Researcher: This site mixes acidic and basic side chains with histidines and exposed tyrosines, so a binder must cover greasy surface without leaving buried charges unpartnered. The target is a cupin domain protein from Actinomycetes, and the binder is a nanobody, numbered sequentially rather than by an antibody scheme.

Target: MFVQRASEDGWVDKGARSERLLDEIYGSGYVRNLVVRLERTAQAGEEIGAHAPGTLHHVYVIEGILRTGPLNDPVELRTGDFARFPGDVPHRHESISPRVVAHLVTTLPQIRQFDPIR

Starting binder: QVQLVESGGGLVQAGGSLRLSCAASGSIYEIPVMGWYRQAPGKQRELVAAILESGRATYADSVKGRFTISRDNAKNTVYLQMNSLKPGDTAVYYCNLLSYRLDSYFRYWGQGTQVTVSS

Folding the sequences together gives this model.
Amino acid sequence: MFVQRASEDGWVDKGARSERLLDEIYGSGYVRNLVVRLERTAQAGEEIGAHAPGTLHHVYVIEGILRTGPLNDPVELRTGDFARFPGDVPHRHESISPRVVAHLVTTLPQIRQFDPIR
Amino acid sequence: QVQLVESGGGLVQAGGSLRLSCAASGSIYEIPVMGWYRQAPGKQRELVAAILESGRATYADSVKGRFTISRDNAKNTVYLQMNSLKPGDTAVYYCNLLSYRLDSYFRYWGQGTQVTVSS
Repeated sequence: MFVQRASEDGWVDKGARSERLLDEIYGSGYVRNLVVRLERTAQAGEEIGAHAPGTLHHVYVIEGILRTGPLNDPVELRTGDFARFPGDVPHRHESISPRVVAHLVTTLPQIRQFDPIR
Repeated sequence: QVQLVESGGGLVQAGGSLRLSCAASGSIYEIPVMGWYRQAPGKQRELVAAILESGRATYADSVKGRFTISRDNAKNTVYLQMNSLKPGDTAVYYCNLLSYRLDSYFRYWGQGTQVTVSS
């Protein structure tokens, strides 16, 4: 069993965004499990470039209103809402409320035994 | 961007040892995963070993107990110590890393280094 207590210092500040790494697992693929905290800014949310092919983002909003998703297909999520979208296209996260807290799970597929090298 | 430089391959007799190294250079600050894959002629690429930034490692069943993966986070370098080598370990070995930057994940591959195990 792995346990991380909320009282442990695991937050990394990156300006208007803070991240807390809950866990990461490397098995048949890679899973990164974060809690993210976003502050609303006067500027549009930072554009996030395309990730490795097959990347998926799973977002659950713990608190606030979050605009997220692909640049050409964004969605607004409120507290308790969930969305899954491809992380291998340009996308953005924007805090619509003064602050957003969300659970972000990112999955990346492993290179499978049947994928040829080109 | 990021460049990977692999070294340490070569020809070795069965039962021998080799140590592979892969150094990452460029503008990288976070590398959650580093690892080694291999591909023998006519076969698909397979995972050999991977290691997280924390030091937690995963191995293919075929190499457990013989190979050891390690990393030096200060040098952004991953190593594969290969002991008790067998002819079936003959393959091109590729370094791979997963970098993390600004909410983005990127995979980088080395050019490969040949390991040949003679009987």

Modeller: All structures and binding outcomes here are computed, not measured. Each trial mutates the template, meaning the best binder so far. Initially, its CDR1, CDR2 and framework surround target Y26, while CDR3 reaches target R17, E19 and H51.

Researcher: Do V33→Y, L52→F and L98→T strengthen or weaken the predicted complex?

Modeller: They weaken it, and no reliable pose emerges. The original residues, one from each CDR, lie against target Y26, Y30 or both. Larger rings may crowd this patch, while threonine offers less hydrophobic surface.

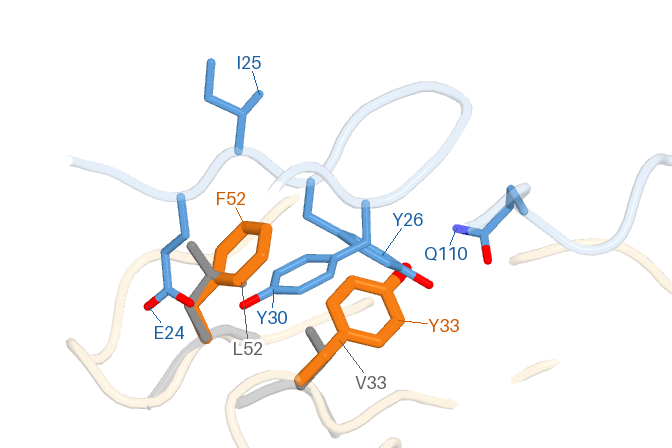
L52→F and V33→Y overlaid on the template's pose near target E24, Y26 and Y30, with old side chains gray, new ones orange and target residues blue. Each close-up shows one of several predicted models, with close polar atoms joined by dashes; the text counts only contacts that most of the models share.

Researcher: True or false: L52→R, D103→Y and R107→Y change predicted binding very little.

Modeller: False; it deteriorates, and the binder's placement becomes uncertain. The mutations remove D103's salt bridge to target R17, put a charge beside target Y26 and replace an arginine that hydrogen-bonds to the target backbone. Any could contribute.

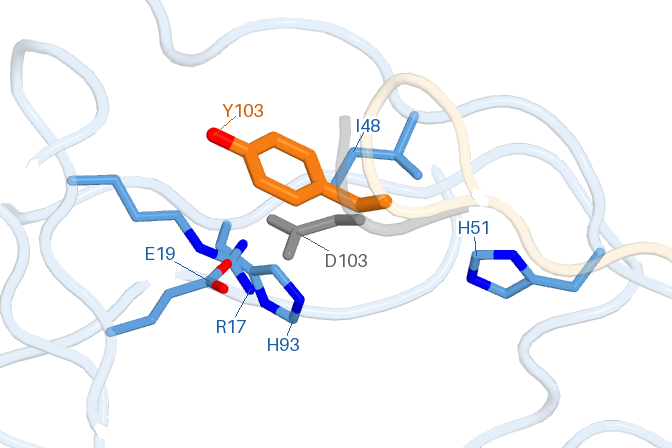
D103→Y near target R17, E19, H51 and H93.

Researcher: How does predicted binding shift with Y100→R?

Modeller: Sharply upward, and this becomes the template. In CDR3, tyrosine's hydrogen bond to target E19 gives way to a salt bridge, while contact with target R32 persists. That pairing apparently outweighs repulsion from nearby target K14, R17 and R32. Binder P32 and L52 also gain contact with target Y30.

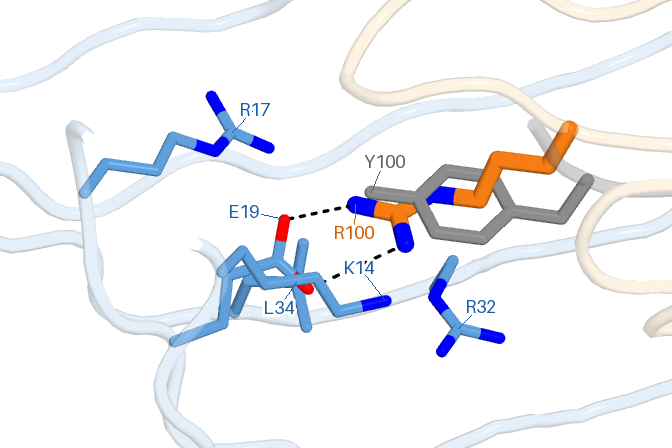
Y100→R among target K14, R17, E19 and R32.

Researcher: Will V33→L, R101→K and S104→H let the binder engage more strongly?

Modeller: Yes, more strongly in the prediction, and all three carry forward. S104 only grazed target H51 and H91; histidine hydrogen-bonds to H51 and rests against target E47 and H91. L33 keeps target Y26 but loses Y30, and K101 makes no lasting contact. The polar ring filling more space is a plausible explanation, though it isn't isolated.

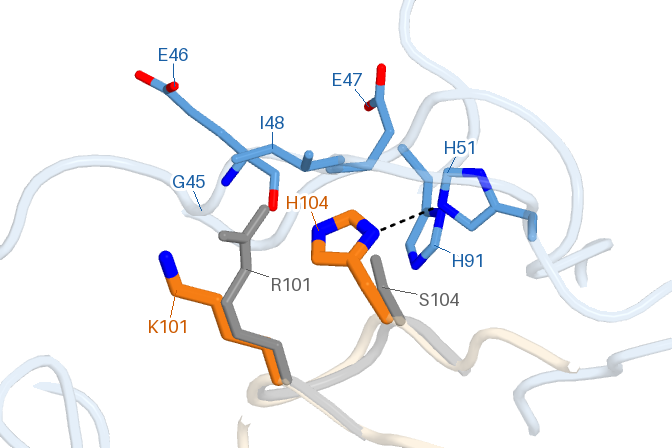
S104→H and R101→K with target E47, I48, H51 and H91.

Researcher: Do L33→M, N96→W and L102→H compromise predicted binding?

Modeller: Yes, they do. M33 regains target Y30 and W96 settles against target I111, but H102 gives up leucine's contact with target K14 and only brushes R17. Framework Y37 also loses its hydrogen bond to target Y26. The added contacts apparently don't compensate.

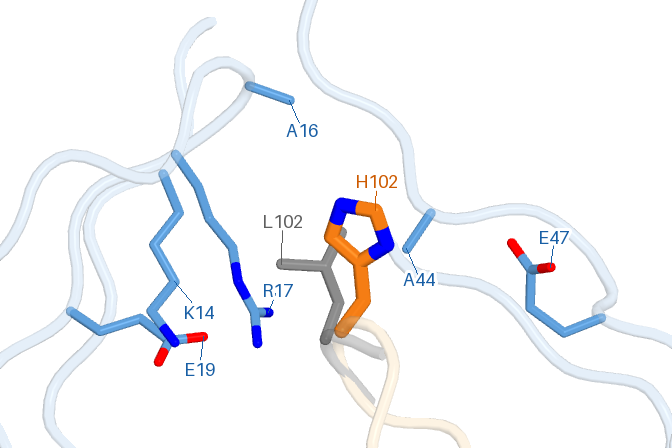
L102→H near target K14, R17, A44 and E47.

Researcher: Does T58→Y strengthen or weaken the modelled complex?

Modeller: Neither, so T58 stays in CDR2. Both residues hydrogen-bond to the backbone of target Y26. The ring adds contact with Y26, but binder R56 loses its bond to target E24's backbone, perhaps cancelling the gain.

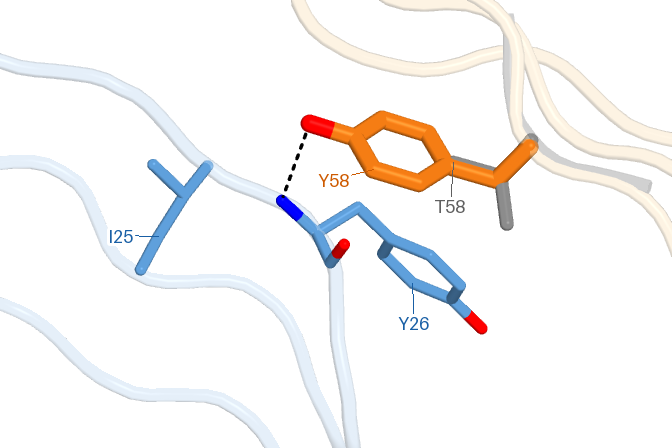
T58→Y beside target I25 and Y26.

Researcher: True or false: D103→V, R107→I and Y108→V barely alter predicted binding.

Modeller: False; it deteriorates greatly. In the template, D103 pairs with target R17 and hydrogen-bonds to target H93 and, through its backbone, H57 and H91. Valine merely leans on target R17 and I48. I107 loses target I111, and position 108 stays uninvolved. I suspect the lost polar network.

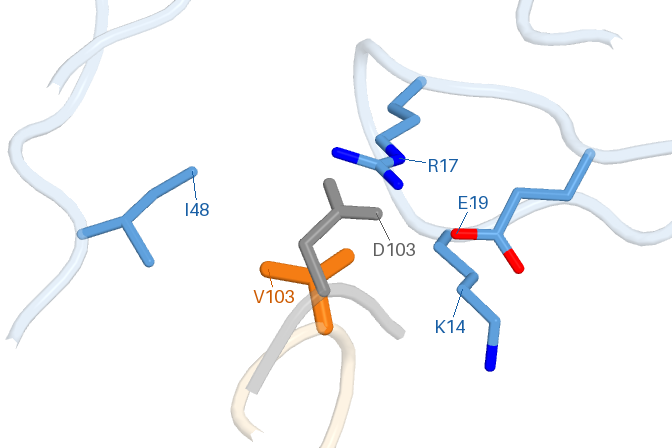
D103→V near target R17, E19 and I48, with the old binder overlaid on the new pose.

Researcher: Which way does predicted binding move with E30→W, L98→I and Y108→W?

Modeller: Far downward. CDR1 loses E30's salt bridge to target K14, and W30 finds no steady partner. Position 98 trades target Y30 and L108 for Y26, while W108 reaches target F114. Binder R100 and L102 lose contacts too, suggesting that CDR3 sits differently.

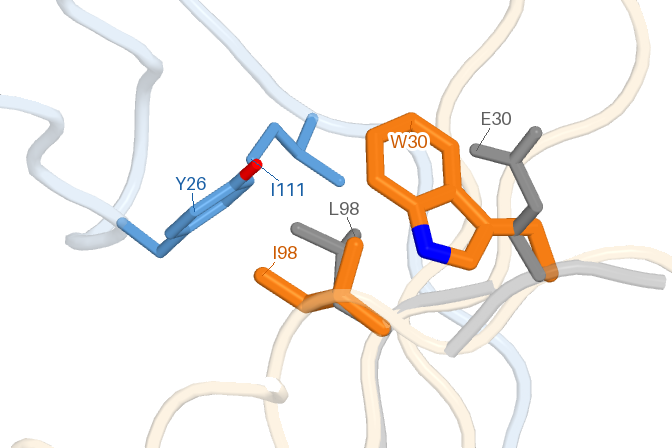
L98→I and E30→W with target Y26 and I111, the old binder overlaid on the new pose.

Researcher: Will L33→R, L98→W and F106→Y give stronger engagement?

Modeller: No, much weaker by prediction, with no dependable pose. L33 covered target Y26, L98 met target Y30 and L108, and F106 lay along target residues 48–51. Added charge or bulk could disrupt any of these fits.

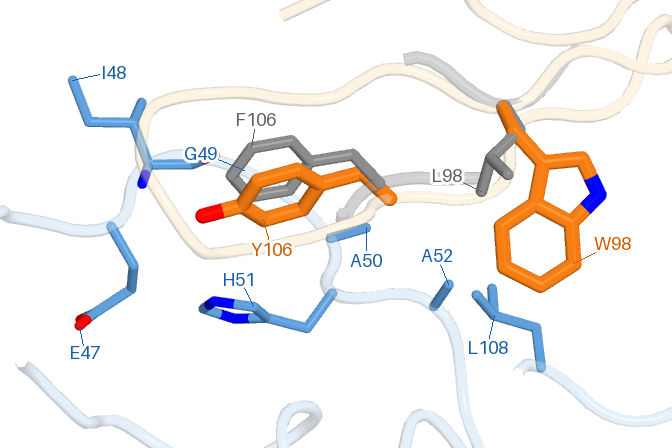
F106→Y and L98→W overlaid on the template's pose near target residues 47–52 and L108.

Researcher: Do P32→I, A50→N and F106→H compromise modelled binding?

Modeller: Yes. I32 retains target Y30. N50 hydrogen-bonds to target Y26, but binder Y37 stops doing so, an exchange rather than a gain. H106 keeps only target H51 from phenylalanine's broad footprint, which may explain the decline.

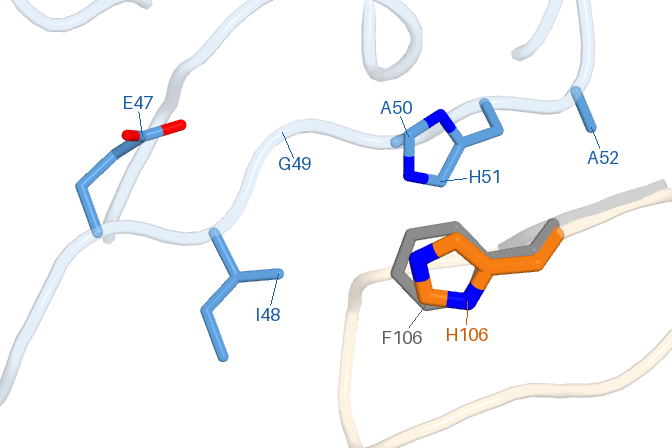
F106→H along target I48, G49, A50 and H51.

Researcher: Does Y108→R strengthen or weaken the predicted complex?

Modeller: It does neither, and the template stands. This CDR3 tyrosine has no persistent partner, and arginine only skims target A50. A new hydrogen bond from binder Y29 to target E47 brings no evident benefit.

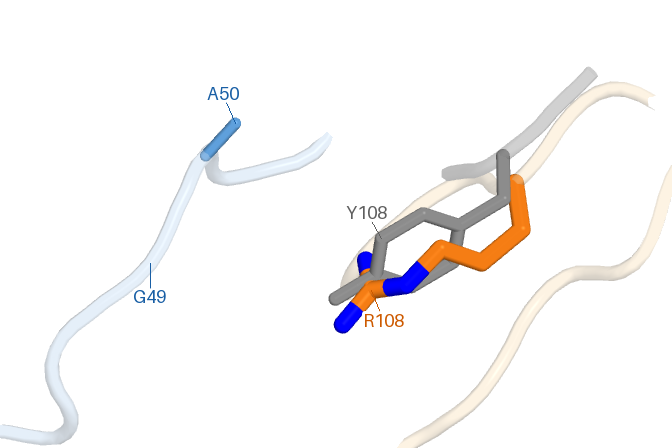
Y108→R near target G49 and A50.

Researcher: True or false: L98→V, D103→E and Y105→S leave predicted binding much the same.

Modeller: False; it falls steeply, and the pose is unresolved. Serine cannot span target R32, H57, T106 and L108 as Y105 did. Valine shortens another hydrophobic contact, and glutamate keeps D103's charge but alters its reach. Their individual costs are unknown.

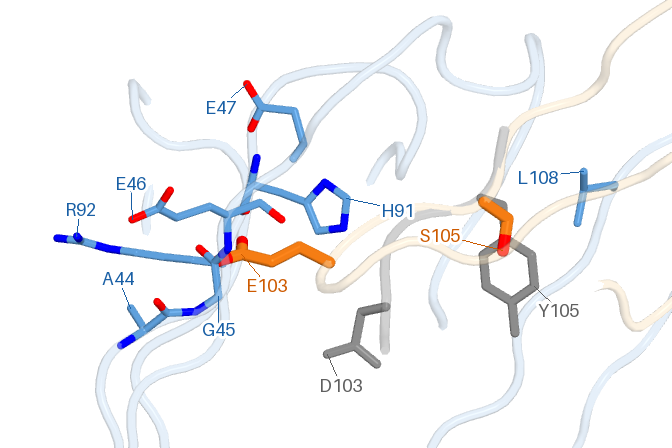
Y105→S and D103→E overlaid on the template's pose near target E47, H91 and L108.

Researcher: How does predicted binding shift with A50→R?

Modeller: Far downward, with no trustworthy placement. This CDR2 alanine sits against target Y26. One mutation suffices here, suggesting that the space cannot take a long, charged side chain.

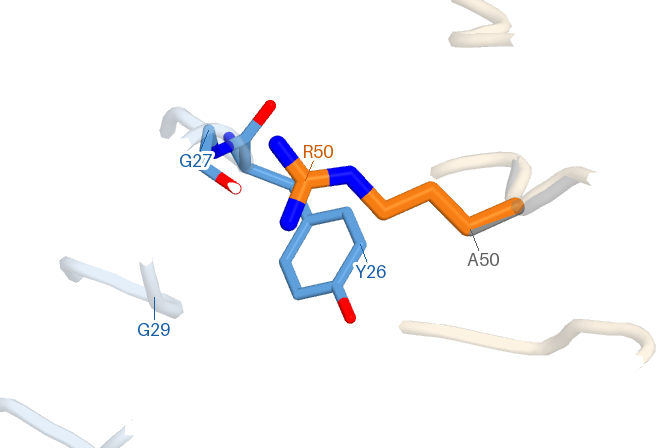
A50→R overlaid on the template's pose beside target Y26, G27 and G29.

Researcher: Will R100→Q, H104→N and F106→Q make the binder engage more strongly?

Modeller: No, far less strongly in the model. Q100 loses the salt bridge to target E19. N104 leaves target E47, H51 and H91 for residues 48–50, and Q106 retains only target H51. Neutral amides seem poor replacements for this combination of charge and rings.

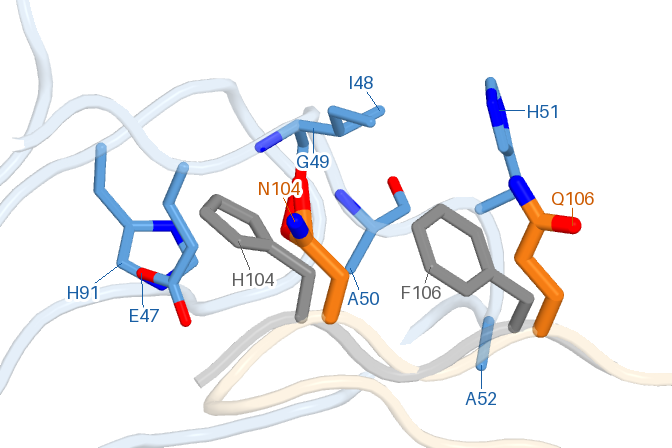
H104→N and F106→Q near target residues 47–52 and H91.

Researcher: Do A50→R, L102→V and Y108→F compromise predicted binding?

Modeller: Yes, severely, and the pose is again uncertain. Arginine beside target Y26 did that alone, so this says little about the other mutations.

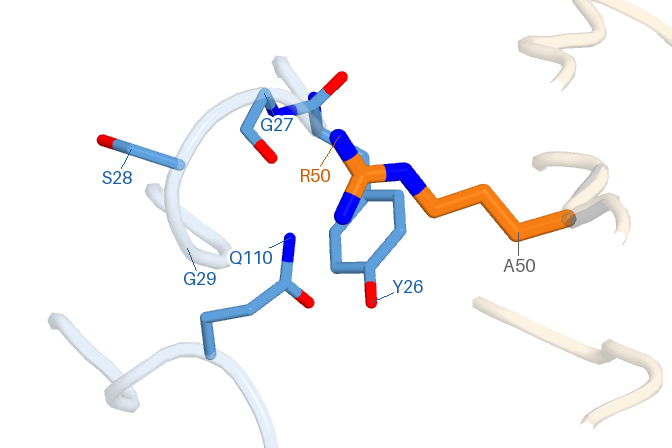
A50→R overlaid on the template's pose near target residues 26–29 and Q110.

Researcher: Does L102→V alone strengthen or weaken the modelled complex?

Modeller: Neither, so leucine stays. Valine keeps target R17 but loses K14, while framework R45 and Y94 pick up target I117. A smaller hydrophobic residue seems adequate against the arginine's side chain.

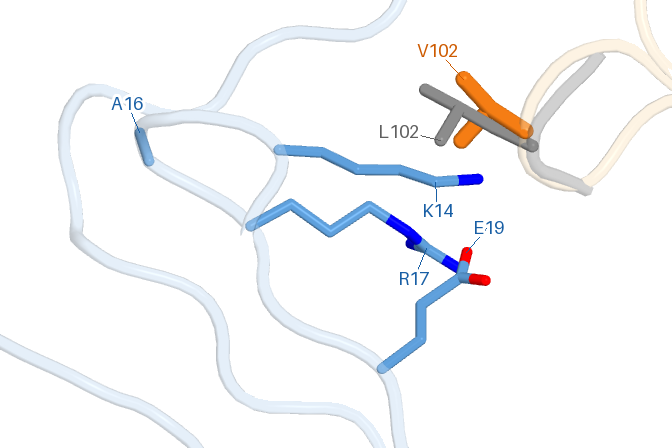
L102→V near target K14, A16 and R17.

Researcher: True or false: R100→F changes predicted binding very little.

Modeller: False; it drops heavily. Phenylalanine still touches target R32 but cannot pair with E19, and binder L102 and Y105 lose contacts. Since tyrosine was also much poorer despite its hydrogen bond, arginine's charge probably matters.

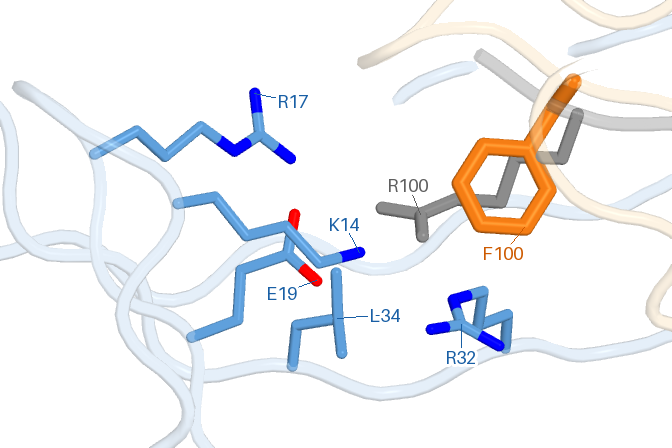
R100→F among target K14, R17, E19 and R32.

Researcher: Does predicted binding shift with Y108→V?

Modeller: Not appreciably, and the template is kept. Neither residue holds the target, although binder Y105 loses target R32. This points to D103→V, R107→I or both as the trouble in their shared trial.

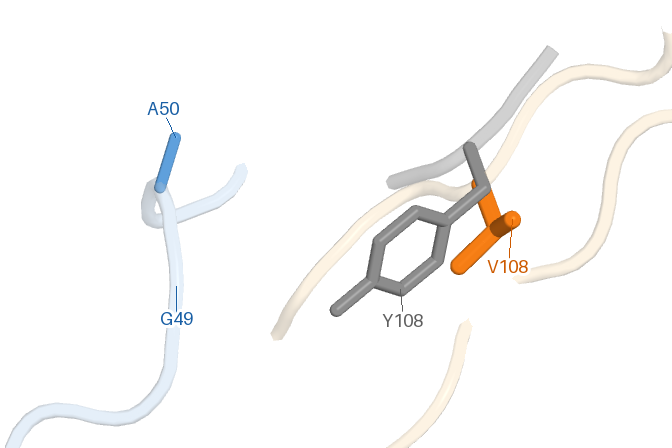
Y108→V near target G49 and A50.

Researcher: Will P32→G, L102→W and Y105→K give stronger engagement?

Modeller: No, predicted binding is much weaker, without a settled pose. Glycine may loosen CDR1 at target Y30, tryptophan may crowd target R17, and lysine replaces a well-embedded ring with a positive charge near target R32. These effects cannot be separated.

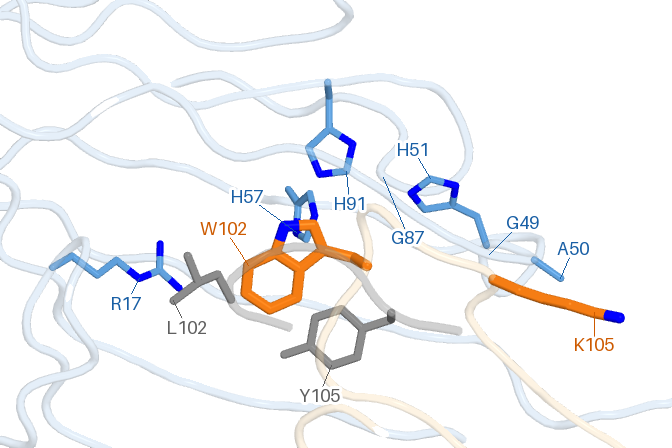
L102→W and Y105→K overlaid on the template's pose near target R17, H51, H57 and H91.

Researcher: Which design is best overall?

Modeller: The one carrying V33→L, Y100→R, R101→K and S104→H. It is predicted to bind far better than the start, with a confidently modelled interface.

Final binder: QVQLVESGGGLVQAGGSLRLSCAASGSIYEIPLMGWYRQAPGKQRELVAAILESGRATYADSVKGRFTISRDNAKNTVYLQMNSLKPGDTAVYYCNLLSRKLDHYFRYWGQGTQVTVSS

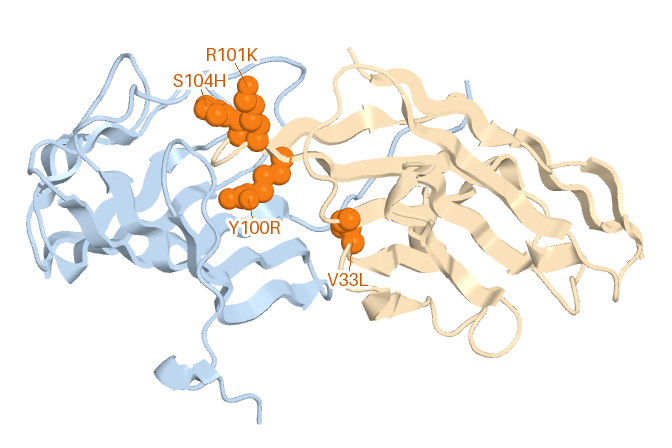
The final complex, with the target pale blue, the binder pale orange and side chains that differ from the start as orange spheres.

Researcher: What does this target want from a binder?

Modeller: The predictions favor a CDR3 that matches charges individually. The clearest case is arginine at 100, pairing with target E19 despite the basic surroundings. They also favor aspartate at 103 for target R17 and the nearby histidines, and glutamate at CDR1 position 30 for target K14. Rings suit 104–106: histidine by target H91, tyrosine against target L108, and phenylalanine along target residues 48–51. Those acids and rings were changed only in combinations, so their individual roles are less certain.

Around target Y26 and Y30, the predictions favor modest hydrophobic residues, with alanine at binder position 50, leucines at 33, 52 and 98, and framework Y37 supplying a hydrogen bond. Positions 58, 102 and 108 tolerate some change without predicted gain. Avoid arginine at 50 and aromatic residues at 100, and be wary of trading salt bridges or broad ring contacts for extra contact elsewhere.